A binder for this site on an RNA polymerase sigma-70 factor from Prolixibacteraceae faces a mixed chemical problem. The site's helices present many leucines, isoleucines and aromatic rings, interspersed with charged and polar side chains. A partner has to cover the greasy surface without crowding it or stranding polar groups away from water.

The target sequence: MCCLEGNMADFEQKILNNLRRGDENSLRELFELYYKPLCLFALKFVDSIEQAEDIVQDTFINFWNSRSYNNIHSNIKAYLFSAVRNNALYAIRKESKFRFEEIDNHVQSLIEDELPEDELKNLKELLFKQIEQLPPKGREIFKAIVFENMKYREVAELYGISVNTVKTQYSRSLSKLREFLDVLILLFLP

The starting design, a three-helix minibinder of 63 residues: NDDDEEEERMRRQGMMLIVVVLMLIAAASGGKGYTSEDILEFVRKNGTPEDYEIAKRLIERYQ

Co-folded model of the target and the binder:
């Protein structure tokens, strides 16, 4: 039973076939597998835990009621994440420029790093390593705001830059770290 | 003040992003490297009381 993870394409195809036959148990299996990852993903777009849960629940309801699974060829996971992103963006009226980013460069970097048995100590270091990969100015600004609880004006004065530059650099750093979250979702969750 | 509230919201997004990343890492590790208590202690040291409350609710729902 422990080696089924390597054959997700067959699992997804079986799920799709069963959904097309109206099998509600297959919908429940998808919900149980992806609900928590999708809710965490939705929090990239919305600030409320309750709204994130509503978006994900509505996504599954629409998925079932509209029979959207008939239009899916092979990748249910990608479809569900895209649907949650689109529903979240609709909910915030598209004022956010946030979008699902391409992640092949970040995925390749993580894949090349092995996960040994004591990787648990390295996971914290892996997170902080990603912060250290930010461009130097953006990295320092992110750390000052998030870990030192500094205001934009204070950071601007510390580094001799404008408040607008602090805002821009911080926003870029958030975007880069959101890409890392996307990679984690793809690598570590079913 | 609207500017102060927006700045606080942006700062909080950074903190919550870190919390979510740590939760995913902990879930992938089966809890061996990081526990929910470790994540909450991180937020207590590095965030606001509001950050802590939000992180606590998030962990309780998705642990």
């Amino acid at each position: 039973m422990c080696c089924l993870e390597g054959n997700m394409a067959d699992f997804e195809q079986k799920i799709l076939n069963n959904l097309r036959r109206g099998d509600e148990n297959s919908l429940r299996e998808l919900f149980e597998l992806y609900y928590k990852p999708l809710c965490l993903f939705a929090l990239k777009f919305v600030d409320s835990i309750e709204q994130a849960e509503d978006i994900v629940q509505d996504t599954f309801i629409n998925f079932w009621n509209s029979r959207s699974y008939n239009n899916i060829h092979s990748n249910i996971k990608a479809y569900l994440f895209s649907a949650v992103r689109n529903n979240a963006l609709y909910a915030i009226r598209k004022e956010s420029k946030f979008r699902f980013e391409e992640i092949d460069n970040h995925v390749q970097s993580l894949i090349e790093d092995e996960l040994p048995e004591d990787e648990l100590k390295n996971l914290k270091e892996l997170l902080f390593k990603q912060i250290e990969q930010l461009p130097p100015k953006g990295r320092e600004i992110f750390k000052a705001i998030v870990f030192e609880n500094m205001k934009y004006r204070e950071v601007a004065e510390l580094y001799g830059i404008s408040v607008n530059t602090v805002k821009t650099q911080y926003s870029r750093s958030l975007s880069k770290l959101r890409e890392f979250l996307d990679v984690l979702i793809l690598l570590f969750l079913p | 003040n609207d500017d102060d509230e927006e700045e606080e919201r942006m700062r909080r997004q950074g903190m919550m992003l870190i919390v979510v990343v740590l939760m995913l890492i902990a879930a992938a590790s089966g809890g061996k490297g990081y526990t929910s208590e470790d994540i909450l202690e991180f937020v207590r040291k590095n965030g606001t009381p509001e950050d802590y409350e939000i992180a606590k609710r998030l962990i309780e729902r998705y642990q």

All structures and outcomes here were computed, so each verdict reflects a predicted interface score and not a measured affinity. Each step was built on and compared with the current lead, the best design up to that point.

## Step 1: Gly14Trp

Gly14Trp, in the binder's first helix, was far inferior to the starting design by the score. Gly14 had lain just within reach of the target's Phe142, Val146, Tyr170 and Leu174, and with tryptophan there the binder could not be placed reliably. Glycine lets a helix approach a surface closely, and there was probably no room for an indole ring.

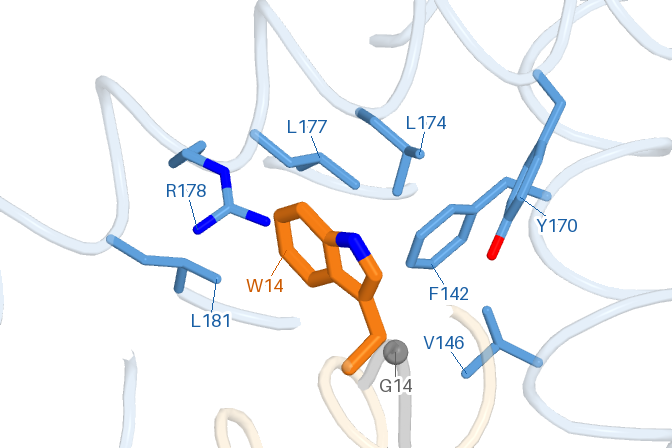
Gly14Trp among target residues including Phe142, Val146, Tyr170 and Leu174, with the old residue in gray, the new one in orange and the target's in blue. Each close-up shows one of several predicted models, with close polar atoms joined by dashes; some don't hold up in repeat predictions, and the text doesn't count them.

## Step 2: Glu8Arg and Arg61Asp

Two charge reversals, Glu8Arg in helix 1 and Arg61Asp in helix 3, had a negative predicted effect. Glu8 had only grazed the target's Lys151, but Arg61 had formed a salt bridge with its Glu53. The variant gave no dependable binding mode. Repulsion between the new aspartate and that glutamate is a plausible cause, although neither mutation was tested alone.

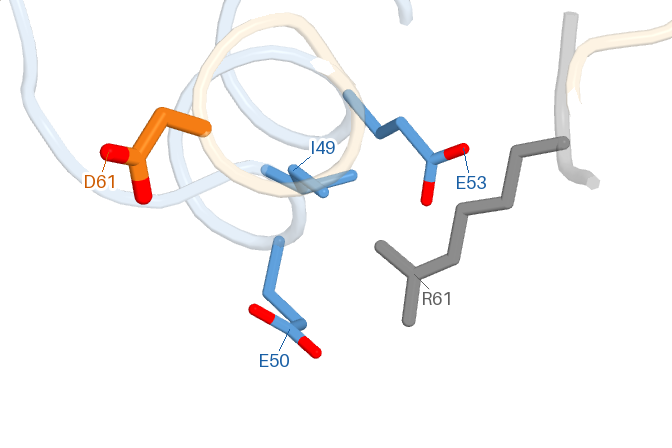
Arg61Asp near the target's Ile49, Glu50 and Glu53, with the variant laid onto the earlier pose.

## Step 3: Asn46Leu

Asn46Leu, in helix 2, was inferior by the score, leaving the starting design as the current lead. The asparagine had brushed the target's Val146 and Phe147. Leucine might seem a natural match for such neighbors, yet the modelled complex became uncertain, and the contacts do not explain why.

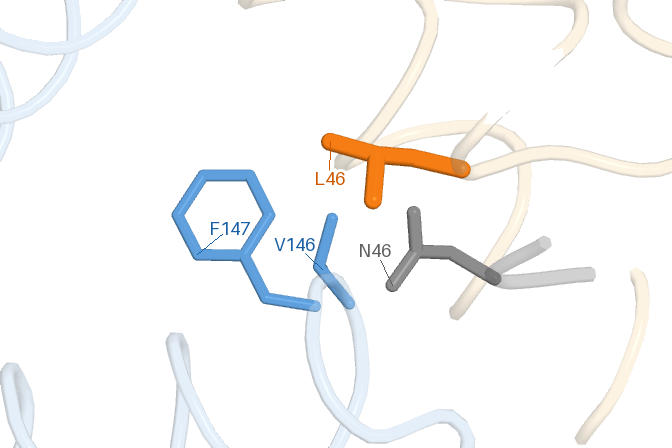
Asn46Leu beside the target's Val146 and Phe147.

## Step 4: Val21Ser and Asn46Ser

The predicted effect of Val21Ser with Asn46Ser was large and positive, and this variant became the current lead. In helix 1, Val21 had nestled against the target's Leu127, Phe180, Leu181 and Leu184, whereas serine only skimmed Leu181. Position 46 remained in faint contact. Elsewhere, the binder's Met23 and Tyr62 gained packing against the target's Leu40.

Giving up hydrophobic contact usually costs something. Here a smaller side chain may have let the binder settle more comfortably, but the credit belongs to the pair.

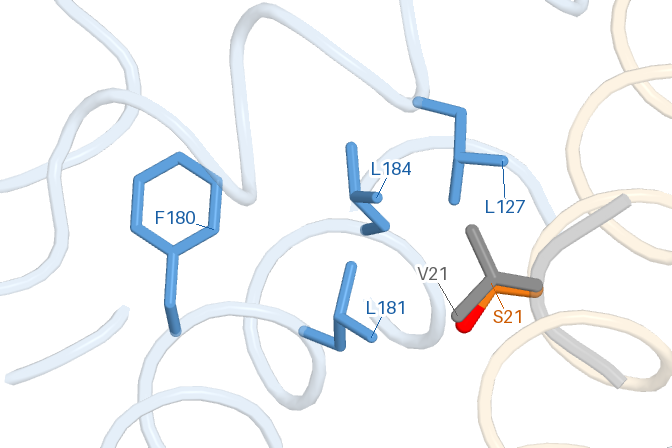
Val21Ser facing the target's Leu127, Phe180, Leu181 and Leu184.

## Step 5: Met15Val

Met15Val left the score essentially unchanged and was not kept. Both side chains rested on the target's Val146 from helix 1, with some packing rearranged elsewhere. A shorter hydrophobic group apparently served this contact about equally well.

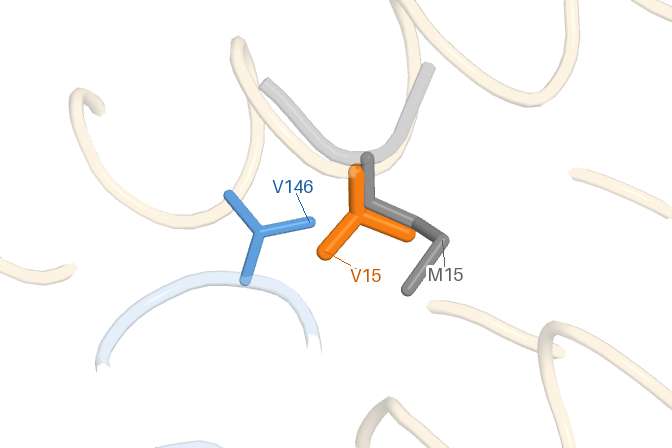
Met15Val next to the target's Val146.

## Step 6: Ser46Val and Gly47Gln

Ser46Val, combined with Gly47Gln in the following loop, proved far inferior by the score. The binder shifted: Val46 had no lasting contact, while Gln47 reached the target's Ser48. The binder's Arg12 gained a salt bridge to the target's Asp47, but packing on the target's Val146 and Phe147 disappeared, as did a hydrogen bond to its Tyr170. Those losses probably outweighed the gains.

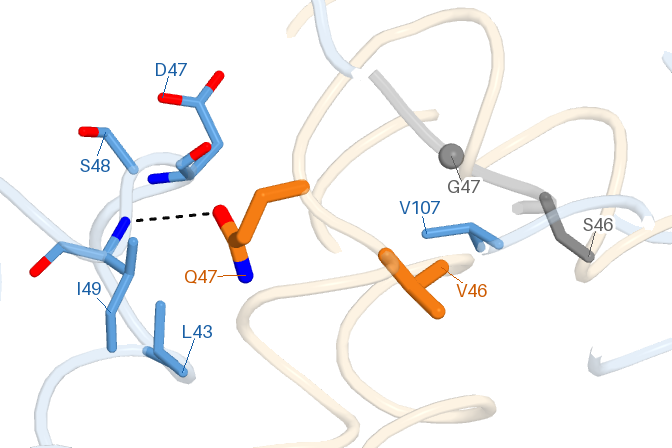
Gly47Gln and Ser46Val with target residues including Asp47, Ser48 and Ile49, the old binder laid onto the new pose.

## Step 7: Gln13His, Gly14Met and Gly47Tyr

Together, Gln13His, Gly14Met and Gly47Tyr had a strongly negative predicted effect. In the current lead, Gln13 of helix 1 hydrogen-bonded to the target's Arg178, and both glycines made only glancing contact. No trustworthy arrangement emerged for the variant. Crowding at position 14 would agree with step 1, though either of the other mutations could have contributed.

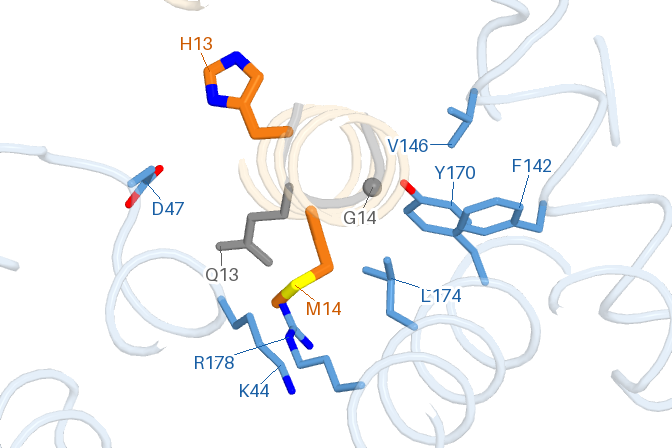
Gly14Met and Gln13His laid onto the earlier pose, near target residues including Phe142, Tyr170 and Arg178.

## Step 8: Tyr34Trp

Tyr34Trp, in the loop after helix 1, was superior by the score and was carried forward. In the current lead, the tyrosine had made no consistent contact. Tryptophan lay against the target's Lys124 and Phe128 and hydrogen-bonded to the Lys124 backbone. Its broad ring and NH donor seem well suited to a patch offering both nonpolar surface and a backbone acceptor.

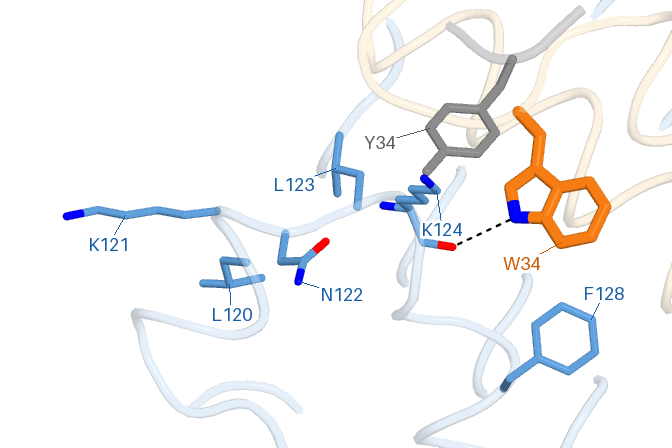
Tyr34Trp with target residues including Leu123, Lys124 and Phe128.

## Step 9: Glu7Arg, Val20Ile and Ser46Val

By the score, the variant carrying Glu7Arg, Val20Ile and Ser46Val was far inferior. In helix 1, Arg7 traded glutamate's hydrogen bond to the target's Tyr152 backbone for bonds to its Asn149 and Met150 backbone. Ile20 added the target's Leu43 to its neighbors, and position 46 stayed against Phe147.

However, the binder's Trp34 lost its hydrogen bond and its contact with the target's Phe128, and Ile18 lost the target's Leu127. These distant losses may explain the result, but no single mutation can be blamed.

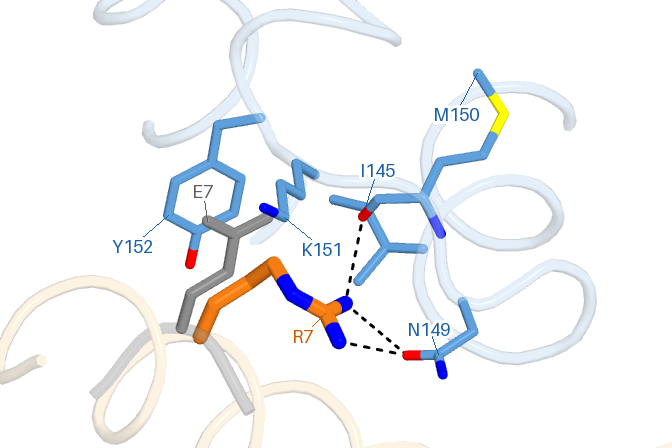
Glu7Arg beside the target's Ile145, Asn149, Met150, Lys151 and Tyr152.

## Step 10: Ser46Tyr

The predicted effect of Ser46Tyr was neutral, so the current lead kept its serine. Tyrosine preserved packing on the target's Phe147 and added a backbone hydrogen bond to its Asn149, while the binder's Val20 lost contact with the target's Leu181. Gain and loss may have cancelled. Evidently a large side chain could fit at this position.

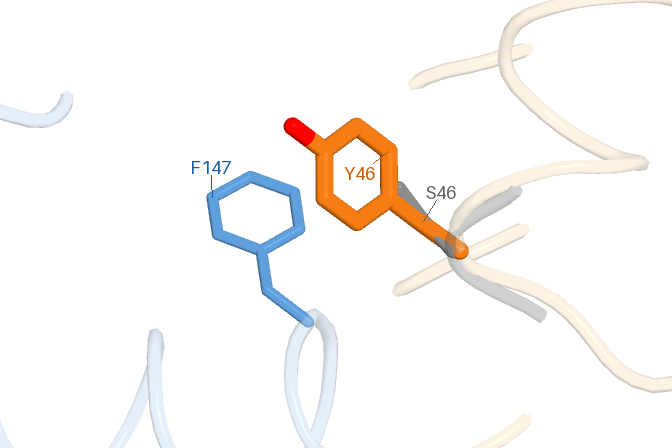
Ser46Tyr against the target's Phe147.

## Step 11: Ala27Val, Ala28Gln and Gly47Asp

Ala27Val and Ala28Gln in helix 1, joined by Gly47Asp, had a negative predicted effect. Little changed locally: position 27 still lacked a stable partner, 28 still met the target's Phe188, and 47 still grazed its Asn149. Contacts came and went elsewhere, and the losses included Trp34's hydrogen bond and some packing by the binder's Ile18 and Ile25. The cost may therefore have been indirect.

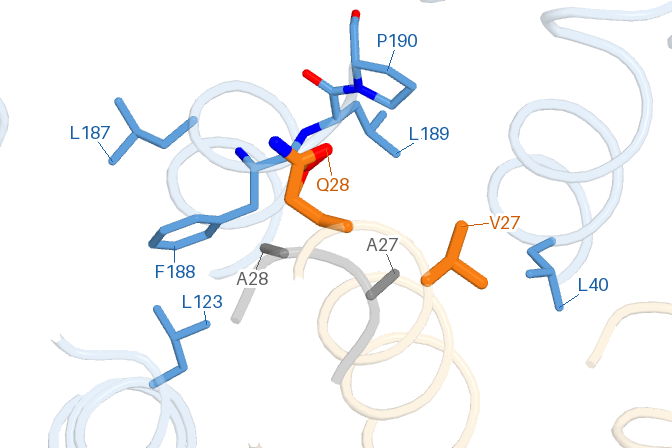
Ala28Gln and Ala27Val near target residues including Leu187, Phe188 and Leu189.

## Step 12: Met10Phe

Met10Phe, in helix 1, came out far inferior by the score. Phenylalanine kept the backbone hydrogen bond to the target's Tyr170 and added packing on that residue and Lys167. The binder's Trp34 again lost its hydrogen bond, hinting that the new ring disturbed the fit farther along. The contacts alone do not account for so large a drop.

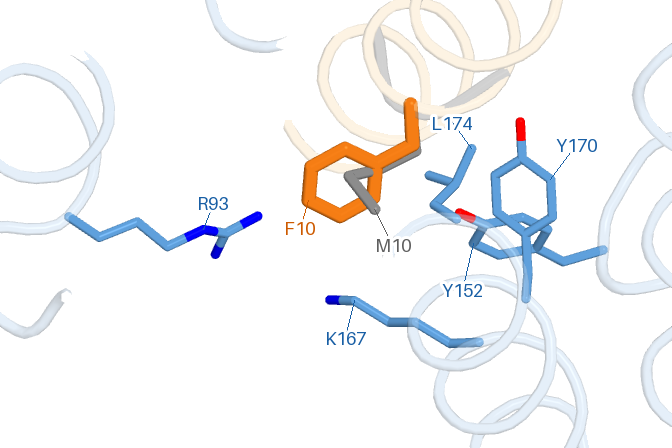
Met10Phe among target residues including Lys167, Tyr170 and Leu174.

## Step 13: Gly33Ala

The loop mutation Gly33Ala had a positive predicted effect and joined the current lead. Glycine had scarcely reached the target's Lys124, whereas alanine sat against both Leu123 and Lys124. The binder's Ile25 also gained the target's Leu126, while Leu24 lost the target's Ile185. The added methyl group probably filled a small gap, and it may also have steadied the loop carrying Trp34.

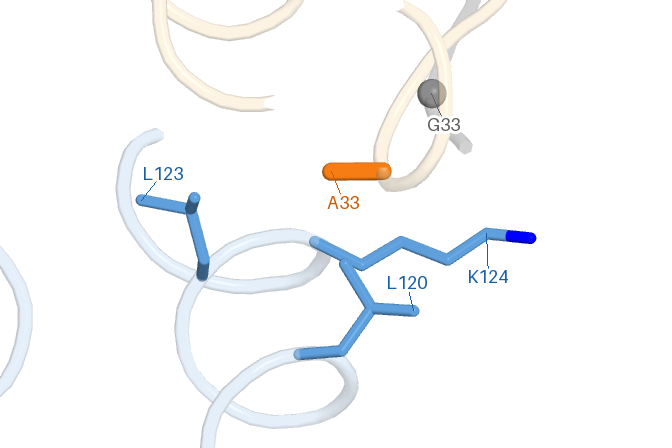
Gly33Ala beside the target's Leu120, Leu123 and Lys124.

## Step 14: Trp34Tyr

Restoring tyrosine with Trp34Tyr made the design far inferior by the score. Tyrosine still touched the target's Lys124, but lacked both the bond to its backbone and the contact with Phe128. The binder's Ala33 and Ile25 lost some packing too. Read alongside step 8, this suggests that the indole supplied something the smaller ring could not.

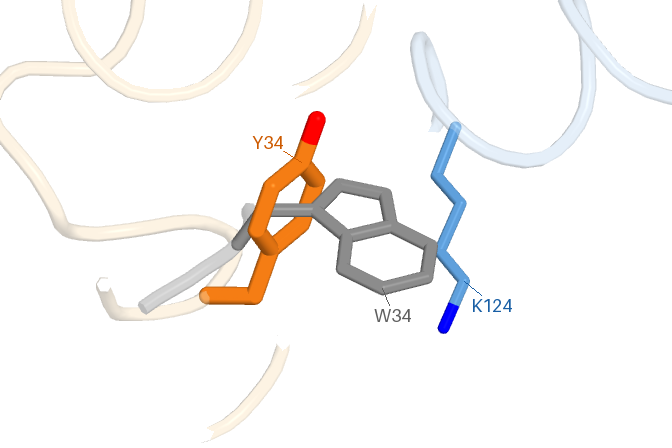
Trp34Tyr at the target's Lys124, with the old binder laid onto the new pose.

## Step 15: Leu17Ile, Leu24Ile and Ser46Tyr

The combination of Leu17Ile, Leu24Ile and Ser46Tyr was superior by the score and became the current lead. In helix 1, Ile17 kept the target's Leu177 and Arg178 but released Leu181. Position 24 moved from that same leucine to the target's Leu184, Ile185, Phe188 and Leu189. Tyr46 replaced faint contacts with packing on the target's Phe147 and a backbone hydrogen bond to its Asn149.

Isoleucine branches closer to the backbone than leucine, a shape that may suit this hydrophobic surface better. Ser46Tyr alone had been neutral in an earlier lead, which points toward the isoleucines, though neither was tested separately.

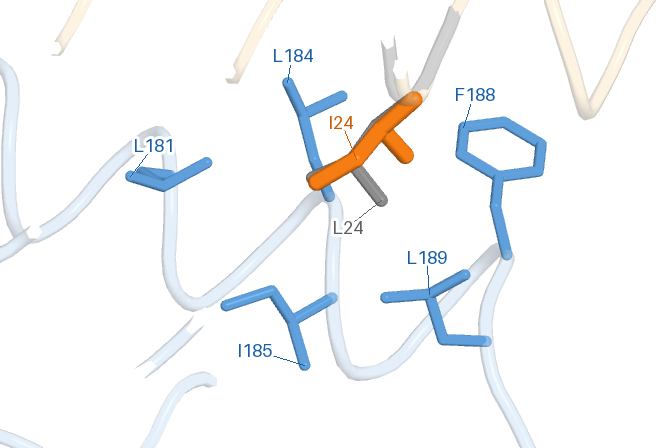
Leu24Ile with the target's Leu181, Leu184, Ile185, Phe188 and Leu189, the old binder laid onto the new pose.

## Step 16: Ile54Val

Ile54Val, in helix 3, made no appreciable difference to the score and was not retained. Either side chain only brushed the target's Ile49, so trimming one carbon probably mattered little, despite some reshuffled contacts along helix 1.

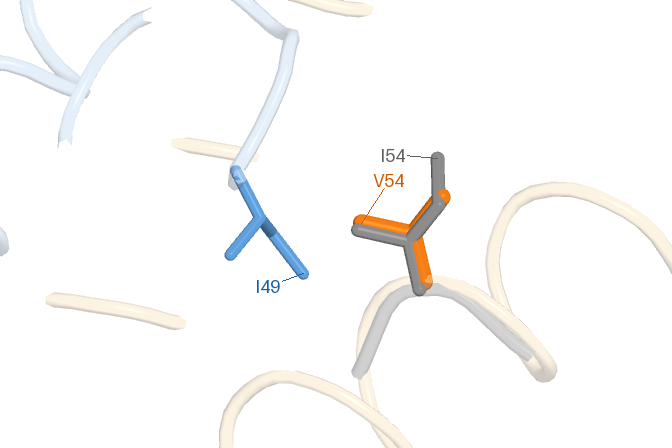
Ile54Val near the target's Ile49.

## What the predictions favor

The best design was the one from step 15, far superior to the start by the score and with a confidently predicted interface. It carried Leu17Ile, Val21Ser, Leu24Ile, Gly33Ala, Tyr34Trp and Asn46Tyr.

Its sequence: NDDDEEEERMRRQGMMIIVVSLMIIAAASGGKAWTSEDILEFVRKYGTPEDYEIAKRLIERYQ

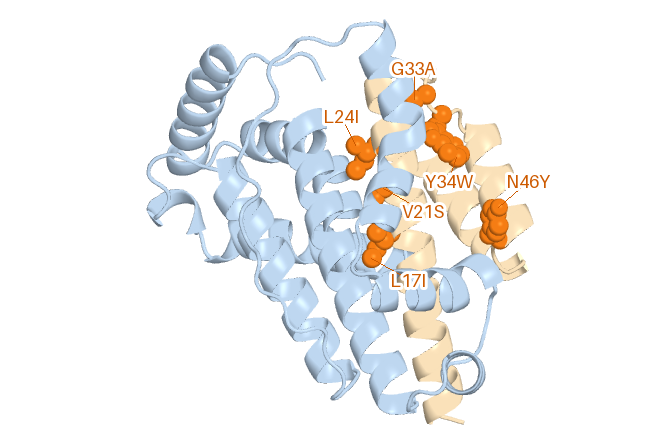
The final complex, with the target in pale blue, the binder in pale orange and side chains that differ from the start as orange spheres.

The predictions favor a largely aliphatic face on helix 1, with Ile17, Ile18, Val20, Ile24 and Ile25 covering the target's hydrophobic helices. They favor small residues within that face: glycine at 14 and, on the evidence of a paired mutation, serine at 21. The clearest gains lie in the loop, where Ala33 and Trp34 together engage the target's Leu123, Lys124 and Phe128.

Around this core, the binder's Glu7, Met10 and Gln13 make modelled hydrogen bonds to the target's Tyr152, Tyr170 and Arg178. Helix 2 lays Phe42 and Tyr46 on the target's Phe147. Helix 3 adds packing through Leu58 and Tyr62, and pairs Arg57 and Arg61 with the target's Glu50 and Glu53. Binder positions 15 and 54 tolerate valine, and 46 accepts serine or tyrosine.

The predictions disfavor bulk at 14, phenylalanine at 10, tyrosine at 34, leucine at 46 and, less certainly, an acid at 61. They also caution against adding local contacts at the expense of Trp34's hydrogen bond.